Designing a minibinder against a DUF2283 protein

The target is a DUF2283 domain-containing protein from Microbacterium, or possibly a single domain of it. Its binding site spans several strands and their neighbouring loops, mixing acidic and hydrophobic side chains.

Target sequence: MGDLTYDPEVDAAYATIGRPIRPGEAARQVSVALPEGISGELLLDFDRDGHLLGVEILGASGLLRPEDVRGQ

Starting binder, 77 residues: SLSEKEKEEALEKLIEEIREHVDRRGSHAIFQFLKAAPEDADAFLKVVEERLKRASEEEIYYVQRIKNLIEFKIKNR

Predicted starting complex, target first:
Amino acid sequence: MGDLTYDPEVDAAYATIGRPIRPGEAARQVSVALPEGISGELLLDFDRDGHLLGVEILGASGLLRPEDVRGQ
Amino acid sequence: SLSEKEKEEALEKLIEEIREHVDRRGSHAIFQFLKAAPEDADAFLKVVEERLKRASEEEIYYVQRIKNLIEFKIKNR
């Protein structure tokens, strides 16, 4: 099952799809355009075959609800 | 602050850490490095940009990820 981890020191979170990402598996990352008025950054990680492995979330306290970043 | 050579050495260590810990520790490792040398963020970005030019196909993801995180931190300081 996918997992969401949050690091309050850096205000960054990472959501995996299914299992943990193995070393060397992530090959491409792209930033996603956000609607005007929304701060932060979403980056999608893909393997070499184009499978989505996970999502990196920067400025996570502004993008995620408080209940979603605590006590997961 | 760190010399250019020290920044280059730190970058190689970050690349290896991210290779091993993409899903849980990649952002943390990069941020801990920036906390150690916060005054050098712009200079470090330049070092990362030069490293990206010579990154192998297998390294591009790690270097680009470090670049993106530094750029985000600079934008939001």
């Amino acid at each position: 099952m996918g997992d969401l981890t949050y690091d309050p020191e850096v205000d960054a979170a990472y959501a995996t799809i299914g299992r943990p990402i193995r070393p060397g598996e992530a090959a491409r990352q792209v930033s996603v355009a956000l609607p005007e008025g929304i701060s932060g950054e979403l980056l999608l990680d893909f393997d070499r075959d184009g499978h989505l492995l996970g999502v990196e979330i920067l400025g996570a306290s502004g993008l995620l609800r408080p209940e979603d970043v605590r006590g997961q | 602050s760190l010399s250019e050579k020290e920044k280059e050495e730190a970058l190689e260590k970050l690349i290896e850490e991210i290779r091993e810990h993409v899903d849980r520790r990649g952002s943390h490792a990069i941020f801990q490095f920036l906390k150690a040398a916060p005054e050098d963020a712009d200079a470090f970005l330049k070092v990362v940009e030069e490293r990206l030019k010579r990154a192998s196909e297998e390294e591009i993801y790690y270097v680009q990820r470090i670049k993106n995180l530094i750029e985000f931190k600079i934008k939001n300081r």

The binder meets the site mainly through its second and fourth helices. All structures and binding effects here are computed rather than measured, so they may be mistaken. Each variant is made from, and compared with, the best design so far, called the parent sequence. Edits always refer to the binder.

What happens with R65L, in the fourth helix? The result is a large predicted loss. Binder R65 lies against target Q29 and forms a salt bridge with target E56. Leucine cannot pair with that carboxylate, which suggests the charge matters, although the variant cannot be placed reliably on the target. Arginine stays.

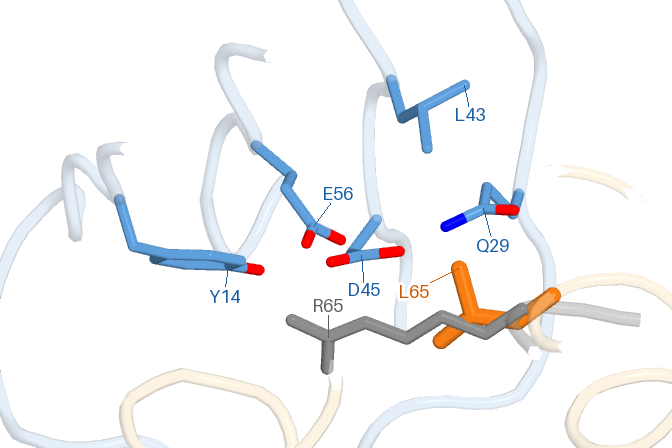
R65L near target Q29, D45 and E56, with the old side chain in gray, the new one in orange and target residues in blue. Only one of the repeated predictions is pictured each time, with dashes for its possible hydrogen bonds; a bond that most other predictions lack is treated as absent in the text.

Does R19W, in the first helix, make a difference? The prediction hardly moves. Arginine only grazes target P23 and G24, whereas tryptophan rests against them. Covering more of this loop apparently adds little, and the edit is dropped.

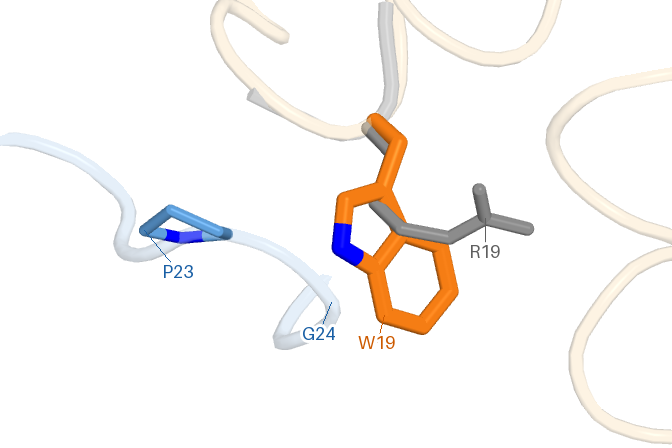
R19W beside target P23 and G24.

How does F72T fare in the fourth helix? It brings a predicted loss. The phenylalanine ring covers target G40, E41, L58 and G59, while threonine scarcely reaches L58. Binder N68 also loses its contacts with target Q29 and L43. Threonine is probably too small for this surface, so phenylalanine remains.

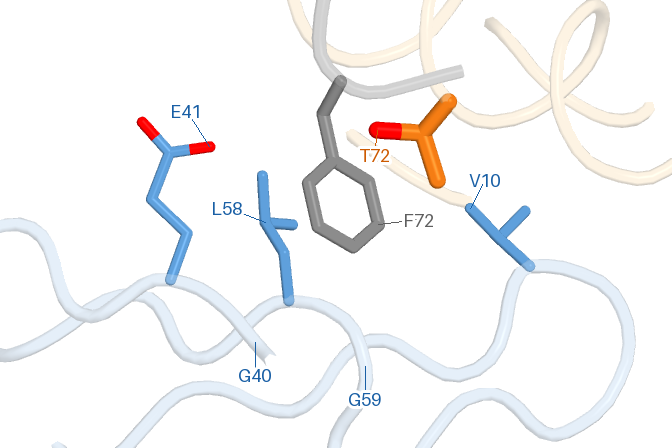
F72T with target G40, E41, L58 and G59.

What if K35H in the second helix accompanies N68D and F72V in the fourth? A large predicted loss follows. In the parent sequence, K35 pairs with target E9, N68 hydrogen bonds to target Q29, and F72 covers the patch around target L58. The variant's placement is too uncertain to show new contacts. A more negative binder may suit this acidic site poorly, but the cause cannot be isolated, and no edit is kept.

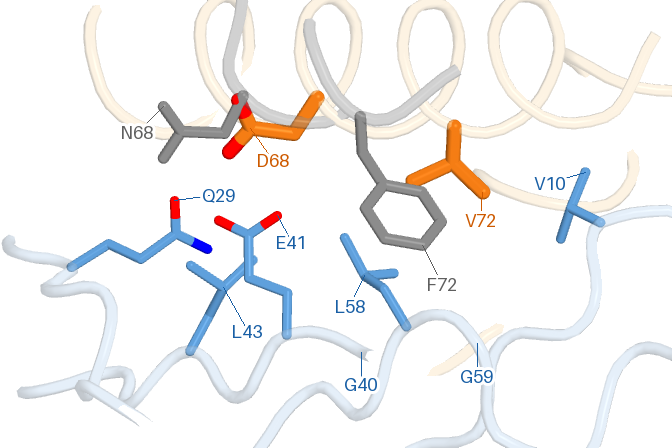
F72V and N68D near target Q29, E41, L43 and L58.

What comes of V22P, in the loop before the second helix, together with S27T and R65K? They give a predicted gain. Proline keeps valine's contact with target I21 and may stiffen the binder's loop. Threonine, in the second helix, retains serine's hydrogen bond to target E56 and adds close packing against it. Lysine preserves arginine's salt bridge to the same glutamate. Binder F31 also reaches target L58. The credit cannot be divided, and all three edits enter the parent sequence.

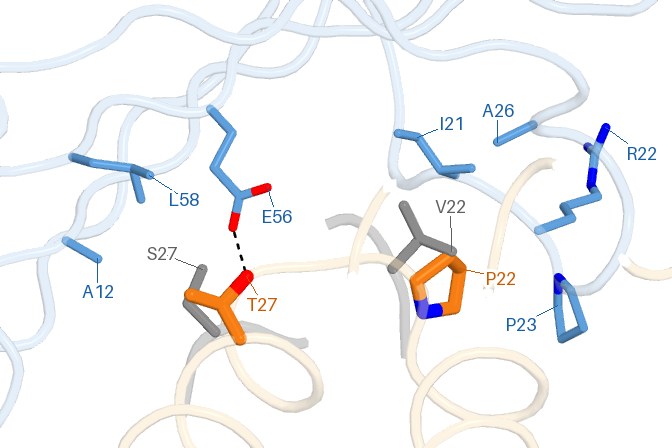
V22P and S27T near target I21, E56 and L58.

Does E20T, in the first helix, alter the picture? Predicted binding is about the same. Glutamate only brushes target P23, and threonine makes no lasting contact, so this position seems peripheral. The parent sequence stands.

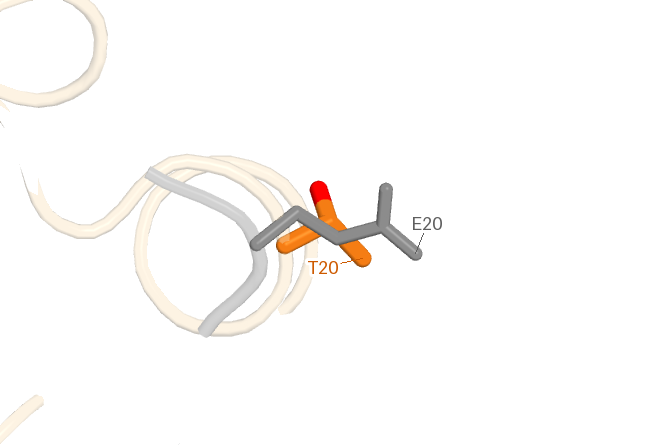
E20T, with no target residue near enough to be drawn.

How about T27S and F31L in the second helix, with the loop edit E58D? The combination is a predicted loss. Serine still hydrogen bonds to target E56 but lacks threonine's packing. Leucine keeps the contact with target V10 and gives up the one with L58, while the new aspartate, unlike the glutamate it replaces, just reaches target R48. Thinner packing is a plausible cause, and the edits are discarded.

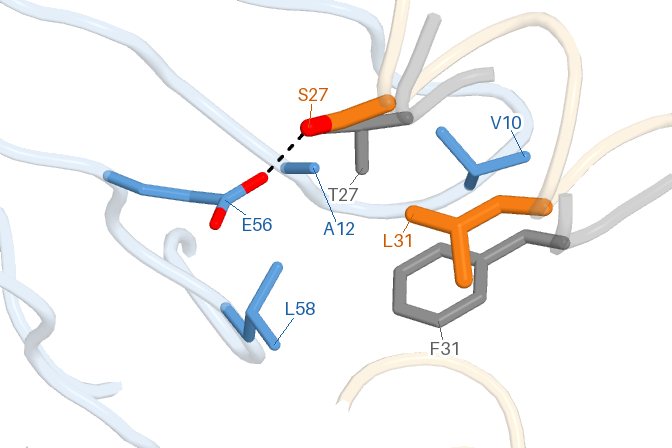
F31L and T27S with target V10, A12, E56 and L58.

What do the arginines of E20R, Y61R and Y62R do? They produce a large predicted loss and are not retained. Binder Y61, in the fourth helix, lies across target A26, A27, R28 and Q29 and hydrogen bonds to D45. Arginine there keeps only target A27 and R28. Binder positions 20 and 62 have little contact before or after, making Y61R the likeliest cause, though this variant cannot prove it.

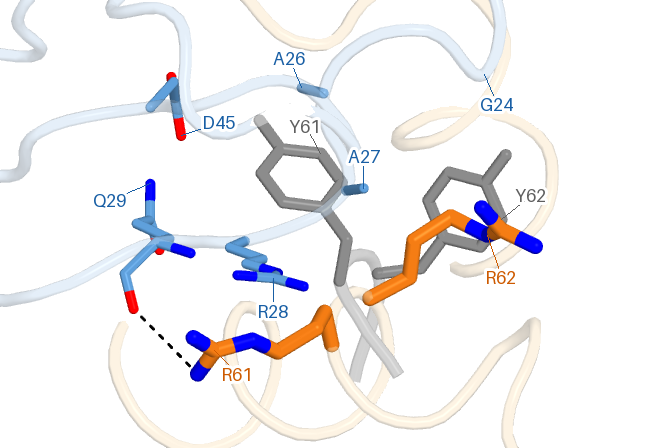
Y61R and Y62R near target G24, A27, R28 and D45.

Where do R24V and Q32F, both in the second helix, lead? There is no clear predicted change. Valine trades arginine's hydrogen bond to target T5 for packing against D7, A13 and Y14. Phenylalanine settles against target V10, which glutamine only skims. These exchanges may offset one another, and neither is carried forward.

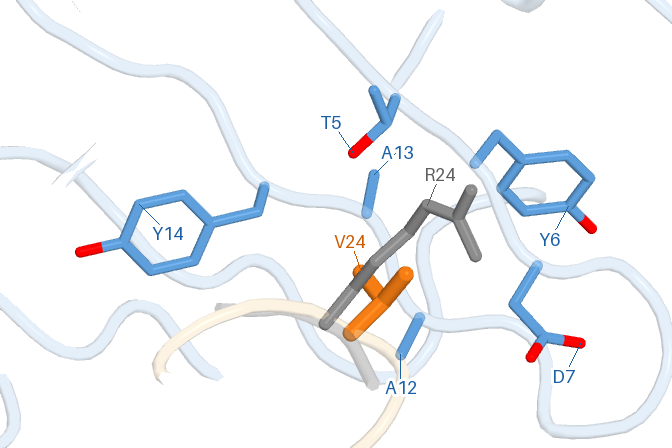
R24V among target T5, D7, A13 and Y14.

What follows from pairing P22K with F72L? The predicted loss is large. Lysine contacts target P23 where proline contacts I21. Leucine holds on to target E41 but loses G40 and L58, and nearby binder residues lose contacts with target Q29 and D45. From this pair alone, either edit could be responsible, and both are dropped.

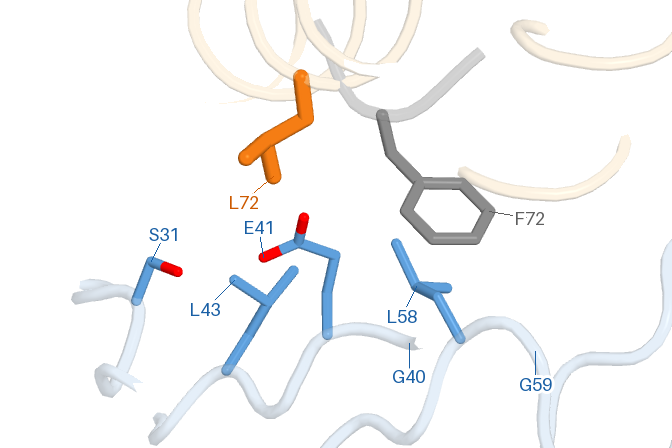
F72L near target G40, E41, L43 and L58.

How does the binder respond to Q32Y, E57W and Y61W? It shows a predicted loss. Tryptophan at 61 reproduces tyrosine's contacts, including the hydrogen bond to target D45, while tyrosine at 32 loses glutamine's faint touch on the target. In a binder loop, E57 forms salt bridges with target R28 and R48, and its replacement merely leans on R48. Losing that charge pairing may explain the result. The parent sequence is unchanged.

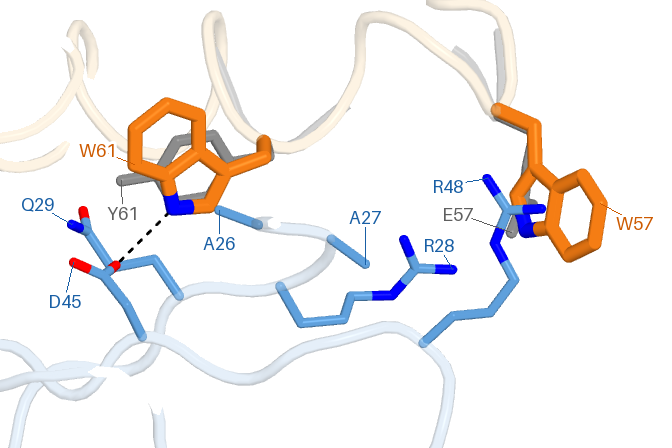
Y61W and E57W with target R28, Q29, D45 and R48.

What does F72L do alone? It causes a large predicted loss, so P22K is not needed to explain the earlier result. Leucine again keeps target E41 and loses G40 and L58, and binder F31 also parts from target L58. Since threonine fares poorly too, the broad, flat ring seems to supply something that smaller side chains, even hydrophobic ones, cannot. Phenylalanine stays.

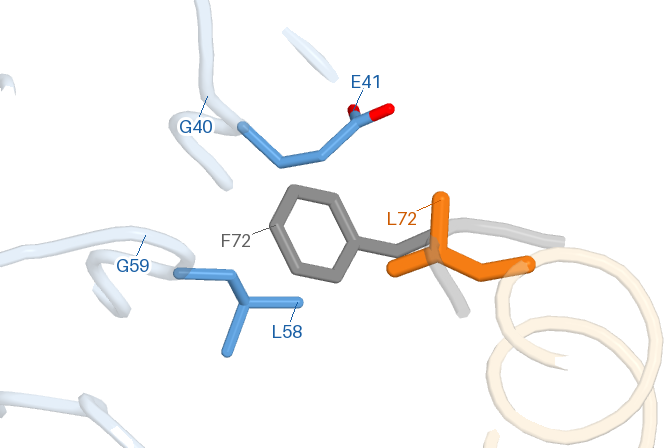
F72L with target G40, E41, L58 and G59.

What about H28L in the second helix with Q64D in the fourth? This variant shows a large predicted loss and is set aside. Histidine hydrogen bonds to target D7 and touches E9, whereas leucine cannot make that bond and contacts target V10 instead. Position 64 only grazes target Q29 in either form. The missing hydrogen bond is the visible suspect, though the added negative charge could contribute.

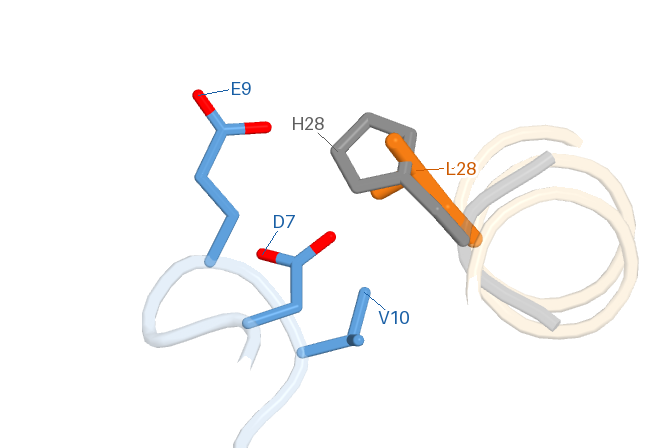
H28L beside target D7, E9 and V10.

How do P22I, T27S and Y62D work together? The outcome is a predicted loss. Isoleucine keeps proline's contact with target I21 and adds A26, serine again gives up packing against target E56, and aspartate loses tyrosine's light contact with target G24. Both variants that restore serine fall behind, hinting that threonine's methyl group is useful, but neither isolates it. None of these edits is kept.

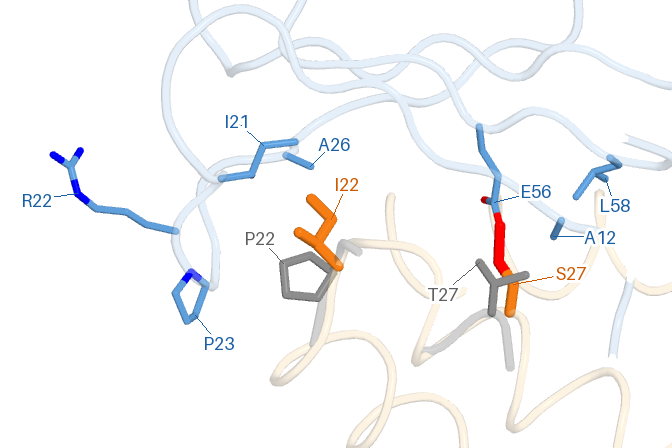
P22I and T27S near target I21, A26 and E56.

What is the effect of Y61N by itself? It is a large predicted loss. Asparagine touches target A27 and hydrogen bonds to its backbone, but abandons tyrosine's contacts with target A26, R28, Q29 and D45. Binder N68 also lets go of target Q29 and L43. A new hydrogen bond apparently cannot replace a ring that spans this surface, so tyrosine remains.

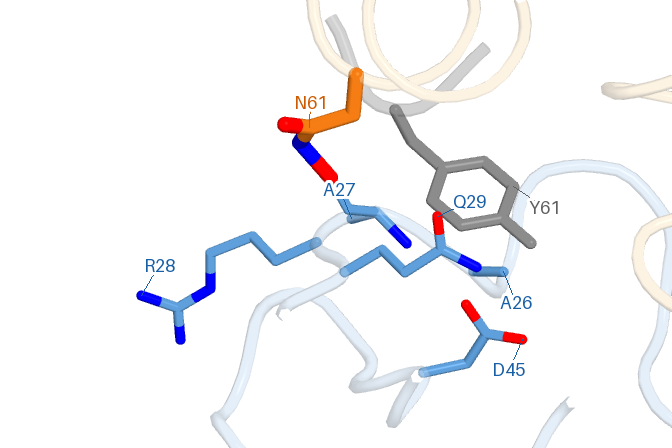
Y61N with target A26, A27, R28, Q29 and D45.

Where do R24I and Q32M lead? They bring a predicted gain, and both join the parent sequence. Isoleucine gives up arginine's hydrogen bond to target T5 but nestles against T5, D7, A12, A13 and Y14. Methionine lies against target E9 and V10, which glutamine hardly reaches. Isoleucine covers more of the strands than valine does, which may explain why this pair outperforms R24V with Q32F, although position 32 differs as well.

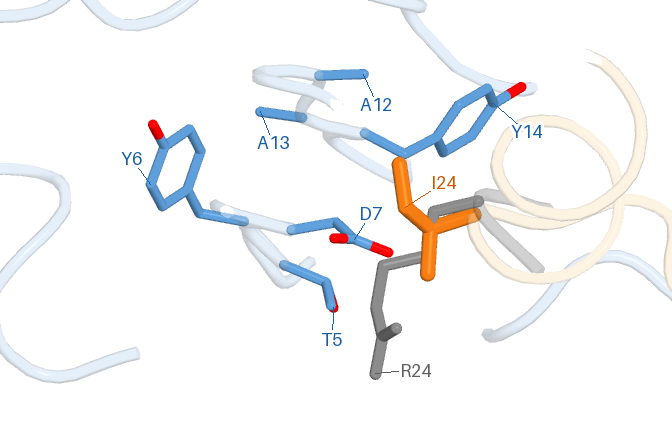
R24I among target T5, D7, A12, A13 and Y14.

Does V48A, in the third helix, matter? The prediction is essentially level. Neither valine nor alanine makes sustained contact with the target, and the binder seems to tolerate the smaller residue. Valine is retained.

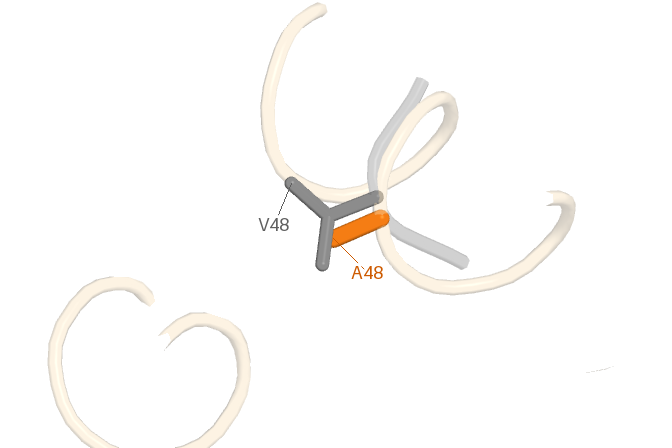
V48A, with no target residue close enough to appear.

What happens with L69K, in the fourth helix? It yields a predicted gain and is adopted. Leucine rests against target L58. Lysine preserves that contact, adds a hydrogen bond to target Q29 and forms a salt bridge with target E56. Its hydrocarbon stem and charged tip probably suit a spot where hydrophobic and acidic groups sit side by side. Elsewhere, binder I60 and Q64 gain contacts with target R28 and Q29 respectively, while binder M32 leaves target V10.

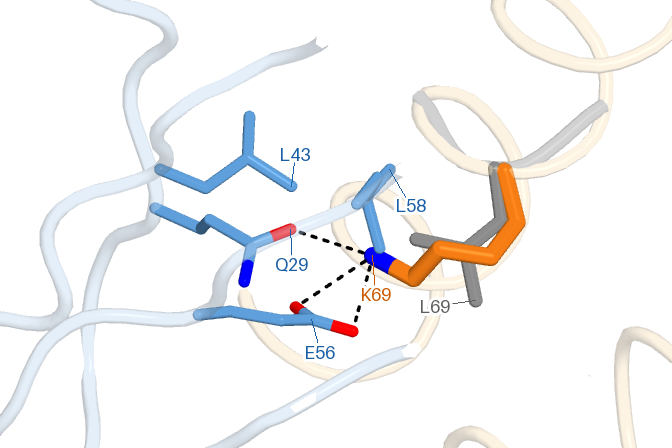
L69K with target Q29, L43, E56 and L58.

How does Y62Q, in the same helix, fare? It gives a predicted gain and is kept. Tyrosine only brushes target G24, and glutamine has no persistent target contact. A hydrogen bond appears between the backbones of binder R19 and target G24, but it also appears in some losing variants, so the contacts do not explain this gain.

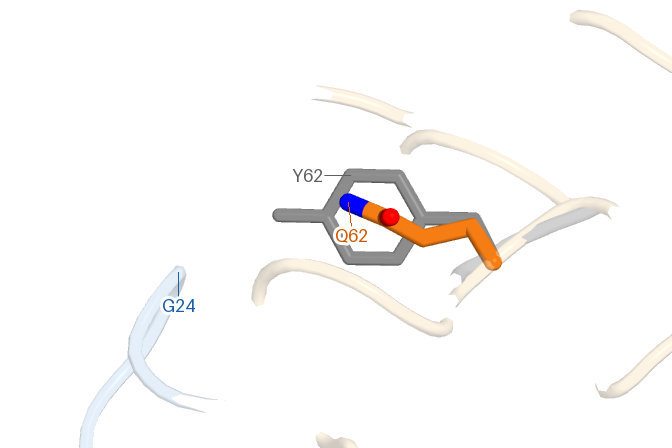
Y62Q beside target G24.

The best design overall carries V22P, R24I, S27T, Q32M, Y62Q, R65K and L69K. It shows a large predicted gain over the start, and its interface is modelled with confidence.

Final binder: SLSEKEKEEALEKLIEEIREHPDIRGTHAIFMFLKAAPEDADAFLKVVEERLKRASEEEIYQVQKIKNKIEFKIKNR

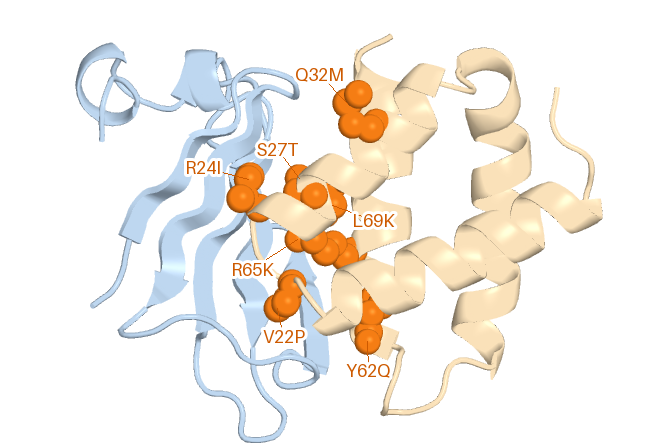
The final complex, with the target in pale blue, the binder in pale orange and side chains that differ from the start as orange spheres.

The predictions favor a fourth helix with aromatic anchors: Y61 spanning target A26 through Q29 while hydrogen bonding to D45, and F72 covering target G40, E41 and L58. Between the anchors, they favor positive side chains at 65 and 69 facing target E56, with binder N68 bonding to target Q29.

On the second helix, the evidence comes from combined edits. The favored set has isoleucine at 24 against the target's strands, threonine at 27 on target E56, histidine at 28 bonding to target D7, phenylalanine at 31 over target V10 and L58, and methionine at 32 beside target E9. Around the edges, the preferred binder has proline at 22, glutamate at 57 paired with target R28, and glutamine at 62.

The predictions argue against replacing the rings at binder positions 61 and 72 with nonaromatic side chains or removing the charge at 65, and, less directly, against giving up the polar contacts at 28 and 57. Extra bulk at 19 offers no clear predicted benefit.